# Side-chain substitutions in a minibinder against a Heimdallarchaeum NIPSNAP domain

The starting design was an 81-residue minibinder that sat with its sheet against a helical stretch of a NIPSNAP domain-containing protein from Heimdallarchaeum.

Target: MSKKPGIYYIVMFDWPEEVSSELSKKVREFHELVEKALWIREIVAASGGIGIGATSIWLFWLQDYTDLNKLLRSEEEISKFYHEWTKEMQNVETMVREEVIFV

Starting binder: MKIDPDKYSKALIEKIERNFGENAYVIPIEEGYILIAFPDKDDPNKFALLEFKVENNQLEFAGIGELITREELEEIIKEYQ

In silico complex, binder last:
């Protein structure tokens, strides 16, 4: 059907000073759940590099605000991982941006 | 009760209707904050609930989301009327 513009949910954060192997494994498990979720168009995860600001950025490309709610609502397995992930990270900031439509 | 046109600019109302639908519920909960509830696309008996801050005639997502029943929605509306 016709292409619909989506939204970008952007999570900016820092890793804690000490990263256990169990935290690292949990984060990889969350990323795998996100990559397998058919209702998430794409995940972009970036860390480090050159620049000022948060050390890590995860961007979720979603169809609409129902899917943003689905990531956050307490009844979903993926949302449990999401909430545990944000609790373990530091300086978490989020924002939403609408997809730019190209003519 | 859906959207009070006297509380929000026309541009903001149009943005809410575009993103959440014309039948979305907008519930002021404290100064500068609103809840928006709109029908879930997977469960027709439920509503997706998101919280936003209204600042400078714009919405900022407050990081809170939940899936609620109509009964819960009605209780929230009554609590904050």
């Amino acid at each position: 059907m016709s292409k619909k513009p989506g939204i970008y949910y952007i999570v900016m954060f820092d890793w804690p000073e000490e990263v256990s192997s169990e935290l690292s494994k949990k984060v990889r498990e969350f990323h795998e759940l996100v990559e397998k979720a058919l209702w998430i168009r794409e995940i972009v995860a970036a860390s480090g590099g050159i620049g000022i600001g948060a050390t890590s950025i995860w961007l979720f490309w979603l169809q609409d605000y129902t899917d943003l709610n689905k990531l956050l609502r307490s009844e979903e397995e993926i949302s449990k991982f999401y909430h545990e992930w944000t609790k373990e990270m530091q300086n978490v900031e989020t924002m939403v941006r609408e997809e730019v439509i190209f003519v | 009760m859906k959207i009070d046109p006297d509380k929000y600019s026309k541009a903001l109302i149009e943005k809410i209707e575009r993103n959440f639908g014309e039948n979305a519920y907008v519930i002021p909960i404290e100064e500068g904050y609103i809840l928006i509830a709109f029908p879930d696309k997977d469960d027709p008996n439920k509503f997706a609930l998101l919280e936003f801050k209204v600042e400078n005639n714009q919405l900022e997502f407050a990081g809170i989301g939940e899936l609620i029943t109509r009964e819960e929605l009605e209780e929230i509306i009554k609590e904050y009327q």

The binder's first helix and strands gathered around target Tyr65 and Asn69, while a charged loop met target Asp64, Asp67, Lys70 and Arg73. All structures and effects here were determined computationally, not by experiment. Each mutant was built on and compared with the reference, meaning the best design up to that point. Substitutions always refer to the binder.

## p.Phe20Ala/p.Glu66Gln

Phe20, in the first helix, packed against target Tyr65, and Glu66, in strand 5, hydrogen-bonded to target Asn69 and Ser74. With the reference as baseline, the pair lowered predicted affinity. Ala20 had no stable contact and Gln66 kept only the backbone bond to Asn69, so either loss could have mattered.

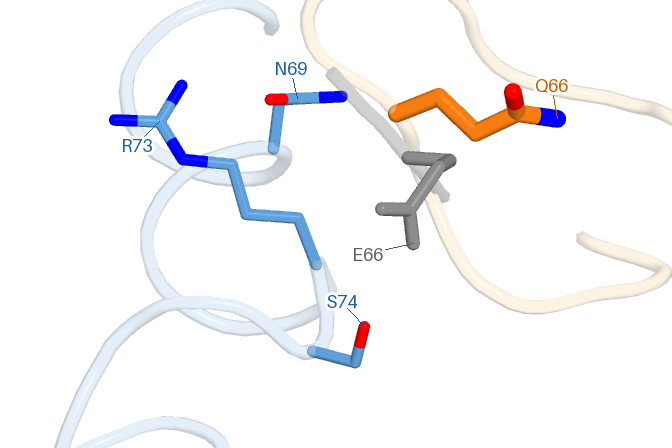
Position 66 in p.Glu66Gln beside target Asn69, Arg73 and Ser74, with the old side chain gray, the new one orange and target residues blue. Here and below, any dashes link polar atoms that lie close in one sampled model; only those that persist from model to model count as bonds in the text.

## p.Phe20Tyr/p.Phe52Arg/p.Glu66Tyr

Phe20 and strand 3's Phe52 both touched target Tyr65, while Glu66 bonded to target Asn69 and Ser74. Once these substitutions were introduced, the modelled interaction weakened sharply. No reliable pose emerged. Adding polar groups around the Tyr65 ring may have been costly.

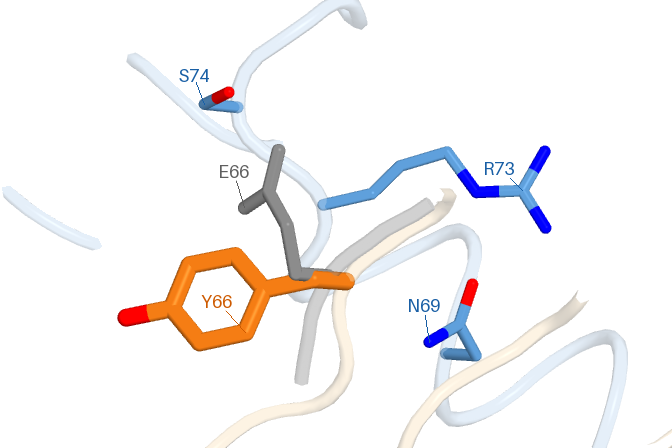
The p.Glu66Tyr substitution, overlaid on the reference pose, near target Asn69, Arg73 and Ser74.

## p.Ala48Arg/p.Leu50Ile

In strand 3, Ala48 rested on target Asn69, and Leu50 on target Tyr65 and Asn69. Predicted affinity was greatly diminished versus the reference. The complex could not be modelled confidently, but an arginine near target Arg73 could plausibly have been repelled.

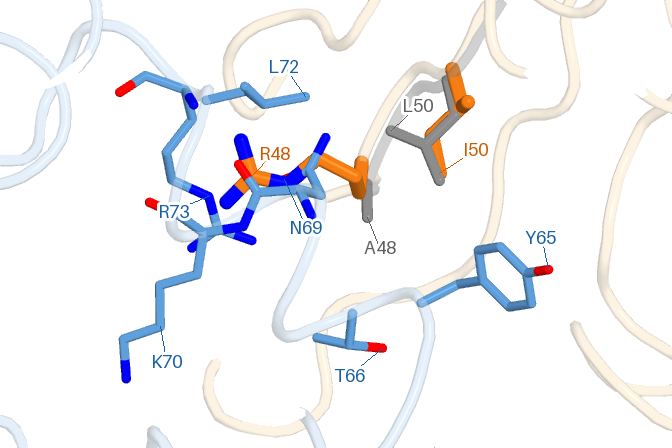
The p.Ala48Arg/p.Leu50Ile pair, overlaid on the reference pose, near target Tyr65, Asn69 and Arg73.

## p.Asp40Phe/p.Lys46Ile

Loop residue Asp40 formed a salt bridge with target Arg73, and Lys46, in strand 3, grazed target Glu75. This mutant's affinity was estimated to be far below the reference's. Its placement was uncertain, and I suspect two hydrophobic side chains suited this charged patch poorly.

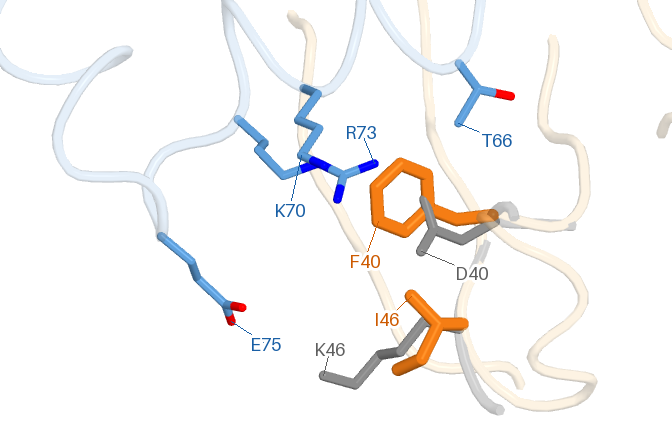
The p.Asp40Phe/p.Lys46Ile pair, overlaid on the reference pose, near target Lys70, Arg73 and Glu75.

## p.Lys41Arg/p.Ala48Asp

Loop residue Lys41 paired with target Asp64 and Asp67 and touched target Thr66, while Ala48 lay against target Asn69. The computed call was better, and this mutant became the reference.

Arg41 kept both salt bridges and added a backbone hydrogen bond to Thr66, though it sat near the positive target Lys70. Asp48 hydrogen-bonded to Thr66 and Asn69 and paired with target Arg73. This polar network apparently outweighed losses elsewhere, including Phe52's contact with target Tyr65, but the credit could not be divided.

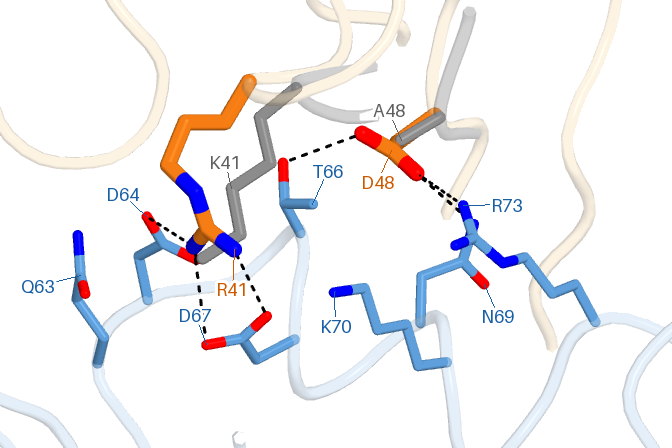
The p.Lys41Arg/p.Ala48Asp pair with target Asp64, Thr66, Asp67, Asn69 and Arg73.

## p.Arg41Glu/p.Leu50Ile/p.Leu67Phe

Arg41 bridged target Asp64 and Asp67, Leu50 touched target Tyr65 and Asn69, and Leu67, in strand 5, leaned on target Arg73. Against the reference, the trio cut predicted affinity severely, leaving no trustworthy pose. Pointing a glutamate at two aspartates was the obvious suspect, although the other substitutions may have contributed.

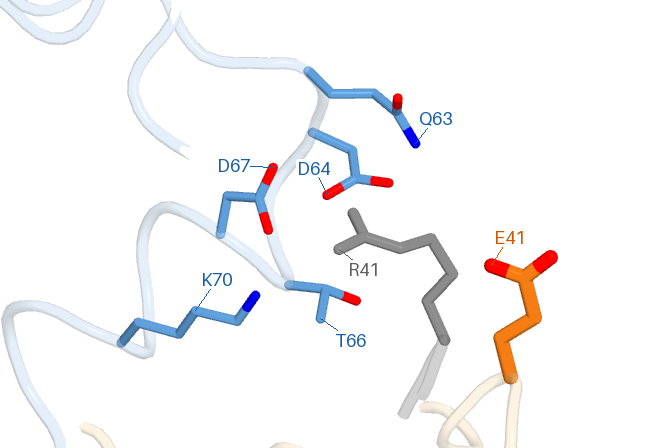
The p.Arg41Glu substitution near target Asp64, Asp67 and Lys70.

## p.Asp40Glu

Asp40 was salt-bridged to target Arg73. Once it was replaced by glutamate, the modelled interaction strengthened, and the substitution was carried forward.

Glu40 kept the bridge and also packed against target Thr66 and Arg73, probably thanks to its extra methylene. Meanwhile, binder Asp42 lost both a salt bridge to target Lys70 and an unfavorable approach to target Asp67.

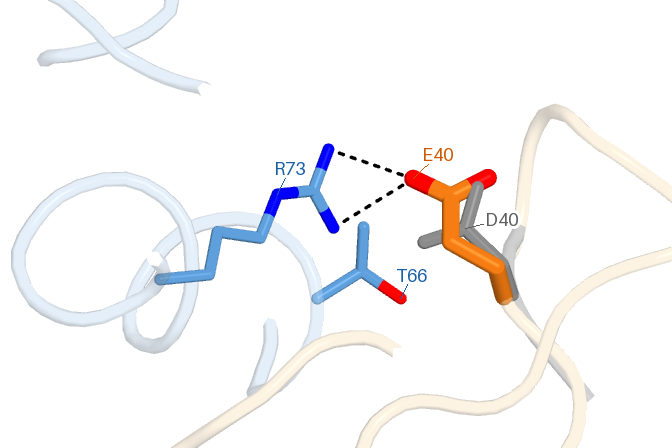
The p.Asp40Glu substitution with target Thr66 and Arg73.

## p.Leu50Tyr/p.Glu66Lys

Leu50 packed on target Tyr65 and Asn69, and Glu66 by now held only its backbone bond to Asn69. Predicted affinity was diminished relative to the reference.

Tyr50 added hydrogen bonds to the target backbone and reached target Leu68 and Leu72, and Lys66 kept the backbone bond. However, Glu40 lost its bridge to target Arg73, which may have cost more than the new contacts returned.

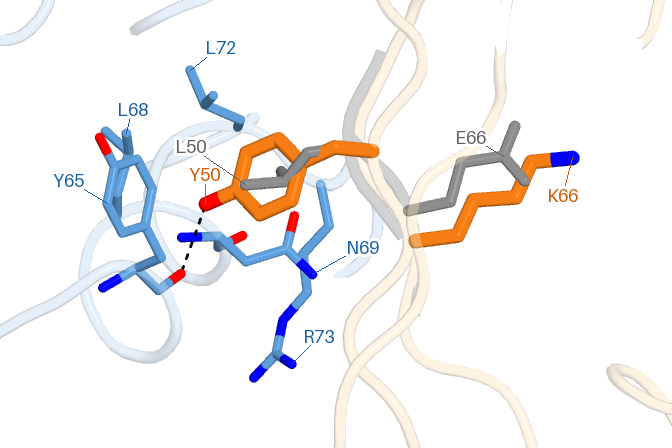
The p.Leu50Tyr/p.Glu66Lys pair with target Tyr65, Leu68, Asn69, Leu72 and Arg73.

## p.Glu40Trp/p.Asp48Asn/p.Leu50Tyr

Glu40 and Asp48 both paired with target Arg73, and Leu50 sat against target Tyr65 and Asn69. The mutant's estimated affinity was much lower than the reference's.

Trp40 packed on target Thr66 and Lys70, Asn48 kept the hydrogen bonds to Thr66 and Asn69, and Tyr50 again bonded to the target backbone. Both salt bridges to Arg73 were gone, the likeliest explanation.

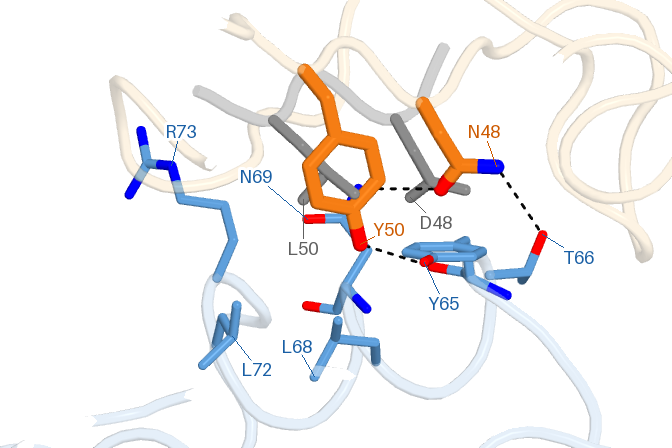
The p.Asp48Asn and p.Leu50Tyr substitutions with target Tyr65, Thr66, Asn69 and Arg73.

## p.Phe20Val

Phe20 lay against target Tyr65. For valine, the computed call was far worse.

Val20 made no lasting contact, and its neighbors let go too: Asn19 from Tyr65, and Arg18 from target Glu98. The phenyl ring seemed to hold this part of the helix against the target.

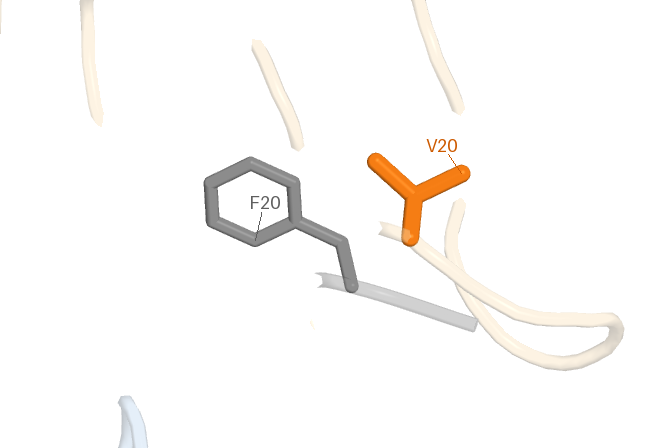
The p.Phe20Val substitution, with the old binder overlaid on the new pose and no target residue near enough to draw.

## p.Phe61Gln/p.Gly63Ala

Phe61, in strand 4, packed among target Tyr9, Leu68, Leu72 and Val96, while loop residue Gly63 brushed target Tyr9, Leu72 and Thr94. Taking the reference as baseline, the pair reduced predicted affinity. Gln61 only skimmed the hydrophobic patch, and Ala63 grazed target His83, suggesting that lost aromatic packing was responsible.

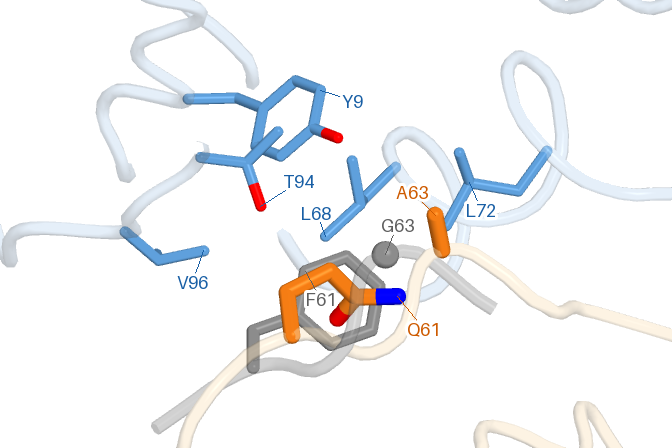
The p.Phe61Gln/p.Gly63Ala pair with target Tyr9, Leu68, Leu72, Thr94 and Val96.

## p.Leu67Asp

Binder Leu67 packed on target Arg73 and Glu75. With aspartate introduced, the modelled interaction became much weaker.

The new carboxylate paired with Arg73 but sat close to Glu75, and Glu40 lost its packing on target Thr66. Leucine could presumably cover both oppositely charged residues without repelling either.

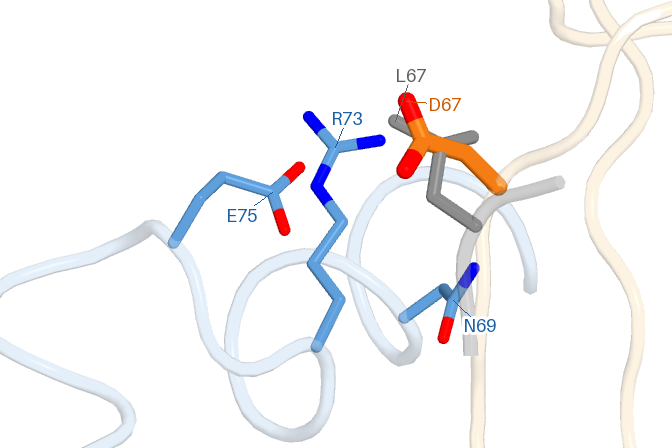
The p.Leu67Asp substitution with target Asn69, Arg73 and Glu75.

## p.Phe20Tyr

This substitution added just a hydroxyl to the ring that touched target Tyr65. Predicted affinity was heavily diminished versus the reference. With no dependable pose, the cause remained unclear, though the site may lack room or a partner for the hydroxyl. This substitution alone could have accounted for the earlier triple mutant containing it.

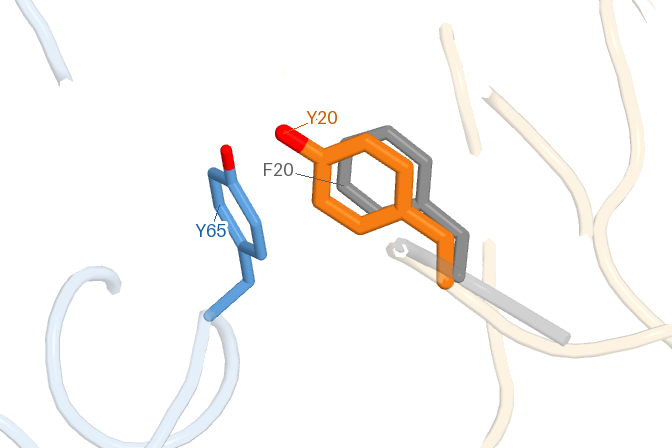
The p.Phe20Tyr substitution, overlaid on the reference pose, beside target Tyr65.

## p.Glu40Thr/p.Arg41Tyr

Glu40 paired with target Arg73, and Arg41 with target Asp64 and Asp67. The mutant's affinity was estimated to be far lower than the reference's. It had no convincing docked position, and neither neutral replacement could have maintained the loop's salt bridges.

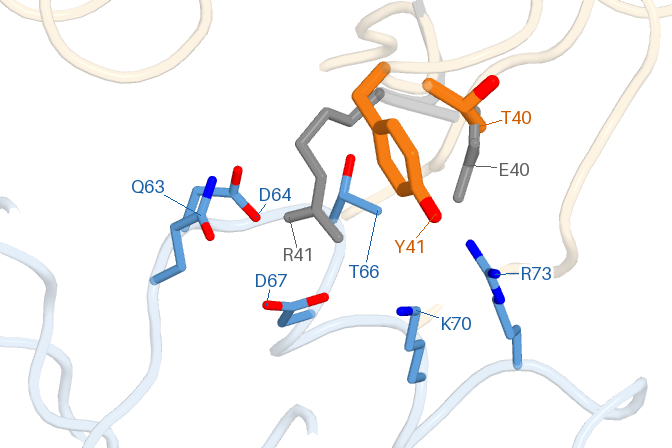
The p.Glu40Thr/p.Arg41Tyr pair, overlaid on the reference pose, near target Asp64, Asp67 and Arg73.

## p.Glu40Arg/p.Leu50Gln

Glu40 contacted target Thr66 and Arg73, while Leu50 packed on target Tyr65 and Asn69. Here the computed call was much worse, and the binding mode was unresolved. Charge reversal opposite Arg73 and a polar group beside Tyr65 were both plausible causes.

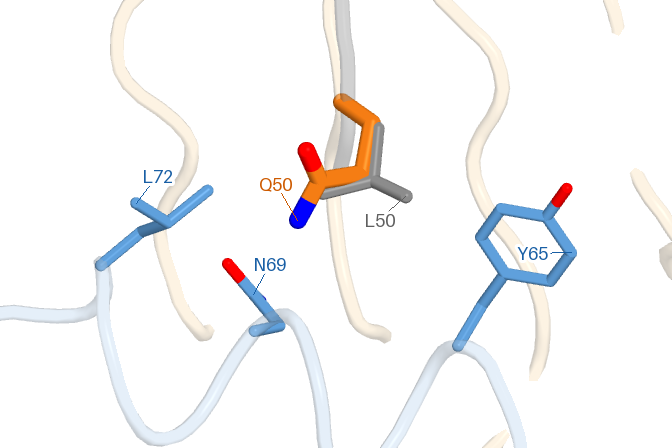
The p.Leu50Gln substitution, overlaid on the reference pose, near target Tyr65, Asn69 and Leu72.

## p.Phe38Met/p.Asp48Glu/p.Phe61Glu

Phe38, in strand 2, touched target Tyr65, Asp48 linked target Thr66, Asn69 and Arg73, and Phe61 covered the hydrophobic patch around target Leu72. Relative to the reference, these substitutions lowered predicted affinity steeply. No firm pose was found. A charge on that patch looked especially unfavorable, but it was not tested alone.

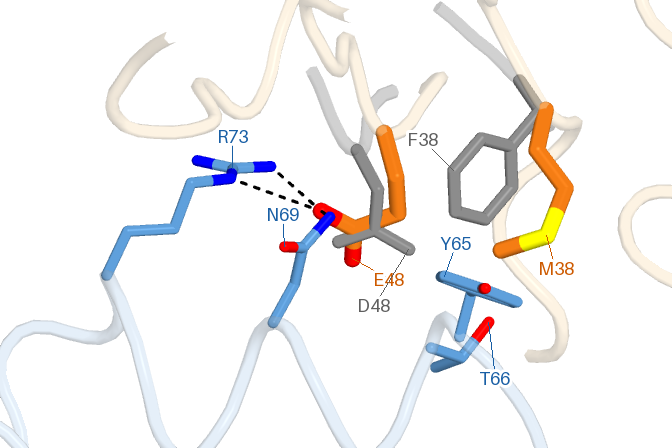
The p.Phe38Met and p.Asp48Glu substitutions near target Tyr65, Thr66, Asn69 and Arg73.

## p.Ile13Thr/p.Asn19His/p.Glu66Ile

In the first helix, Ile13 had no consistent target contact, and Asn19 touched target Tyr65 and hydrogen-bonded to target Glu98. Glu66 made its backbone bond to target Asn69. Once all three were replaced, the modelled interaction strengthened, and this became the reference.

His19 hydrogen-bonded to Tyr65 and packed on both Tyr65 and Glu98. Thr13 stayed off the interface, and Ile66 kept the backbone bond. The histidine was the most visible change, though isoleucine's preference for strands might also have helped.

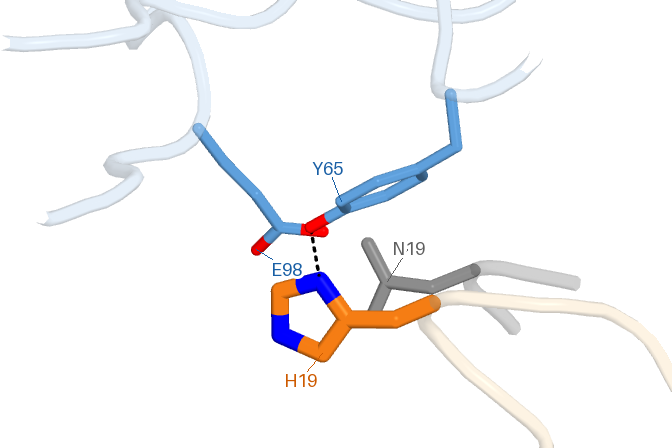
The p.Asn19His substitution with target Tyr65 and Glu98.

## p.Arg41Lys/p.Asp48Asn

Arg41 engaged target Gln63, Asp64, Thr66 and Asp67, while Asp48 bound target Thr66, Asn69 and Arg73. Predicted affinity was markedly diminished versus the reference.

Lys41 only brushed Gln63 and Asp64. Asn48 hydrogen-bonded to Asn69 and Arg73 but lost Thr66 and the salt bridge. Though conservative on paper, the pair apparently unravelled much of the polar network.

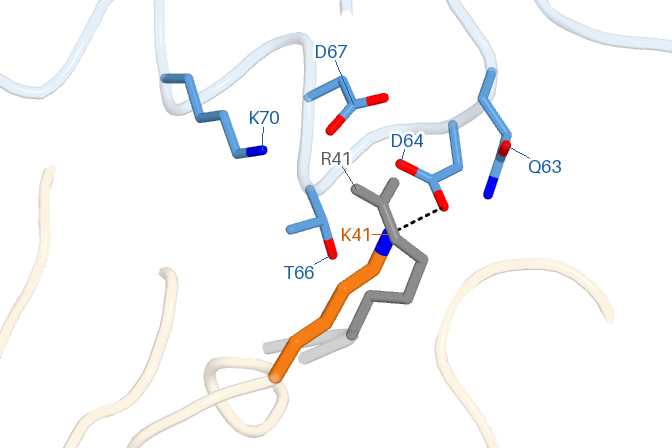
The p.Arg41Lys substitution with target Gln63, Asp64, Thr66 and Asp67.

## p.His19Asp/p.Gly63Ala

His19 bonded to target Tyr65 and packed on target Glu98, while Gly63 lightly touched target Leu72 and His83. This mutant's affinity was estimated to be below the reference's.

Asp19 still touched Tyr65 but lost the hydrogen bond and placed a negative charge near Glu98, whose salt bridge passed from binder Arg18 to Lys15. Repulsion was a likely cause, although Ala63, with only glancing contacts, could not be excluded.

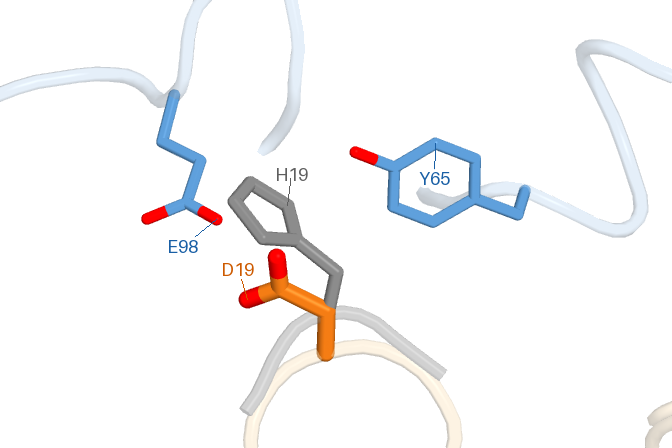
The p.His19Asp substitution with target Tyr65 and Glu98.

## What this target wants from a binder

The best design carried p.Ile13Thr/p.Asn19His/p.Asp40Glu/p.Lys41Arg/p.Ala48Asp/p.Glu66Ile. It was predicted to bind far better than the start, with a confidently modelled interface.

Final binder: MKIDPDKYSKALTEKIERHFGENAYVIPIEEGYILIAFPERDDPNKFDLLEFKVENNQLEFAGIGILITREELEEIIKEYQ

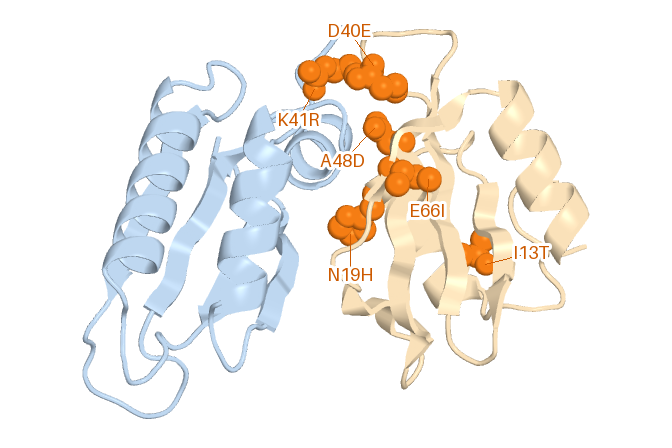
The whole final complex, with the target pale blue, the binder pale orange and side chains differing from the start as orange spheres.

The predictions favored phenylalanine at binder position 20 against target Tyr65, where neither valine nor tyrosine could stand in. They also favored Glu40 over aspartate opposite target Arg73, and leucine over aspartate at position 67, across target Arg73 and Glu75. These preferences rested on single substitutions.

Combined substitutions gave less direct support for Arg41 facing target Asp64 and Asp67, Asp48 linking target Thr66, Asn69 and Arg73, and His19 between target Tyr65 and Glu98. The best design also kept hydrophobic Phe38 on target Tyr65, Leu50 on target Asn69 and Phe61 on target Tyr9 and Leu72. Position 66 bonded through its backbone and did not need to be acidic.

The predictions argued against neutralizing or reversing the charges at 40, 41 and 48, making position 61 polar, or placing acids beside target Glu75 or Glu98. Extra contacts did not pay off in the mutants that gave up a salt bridge to target Arg73.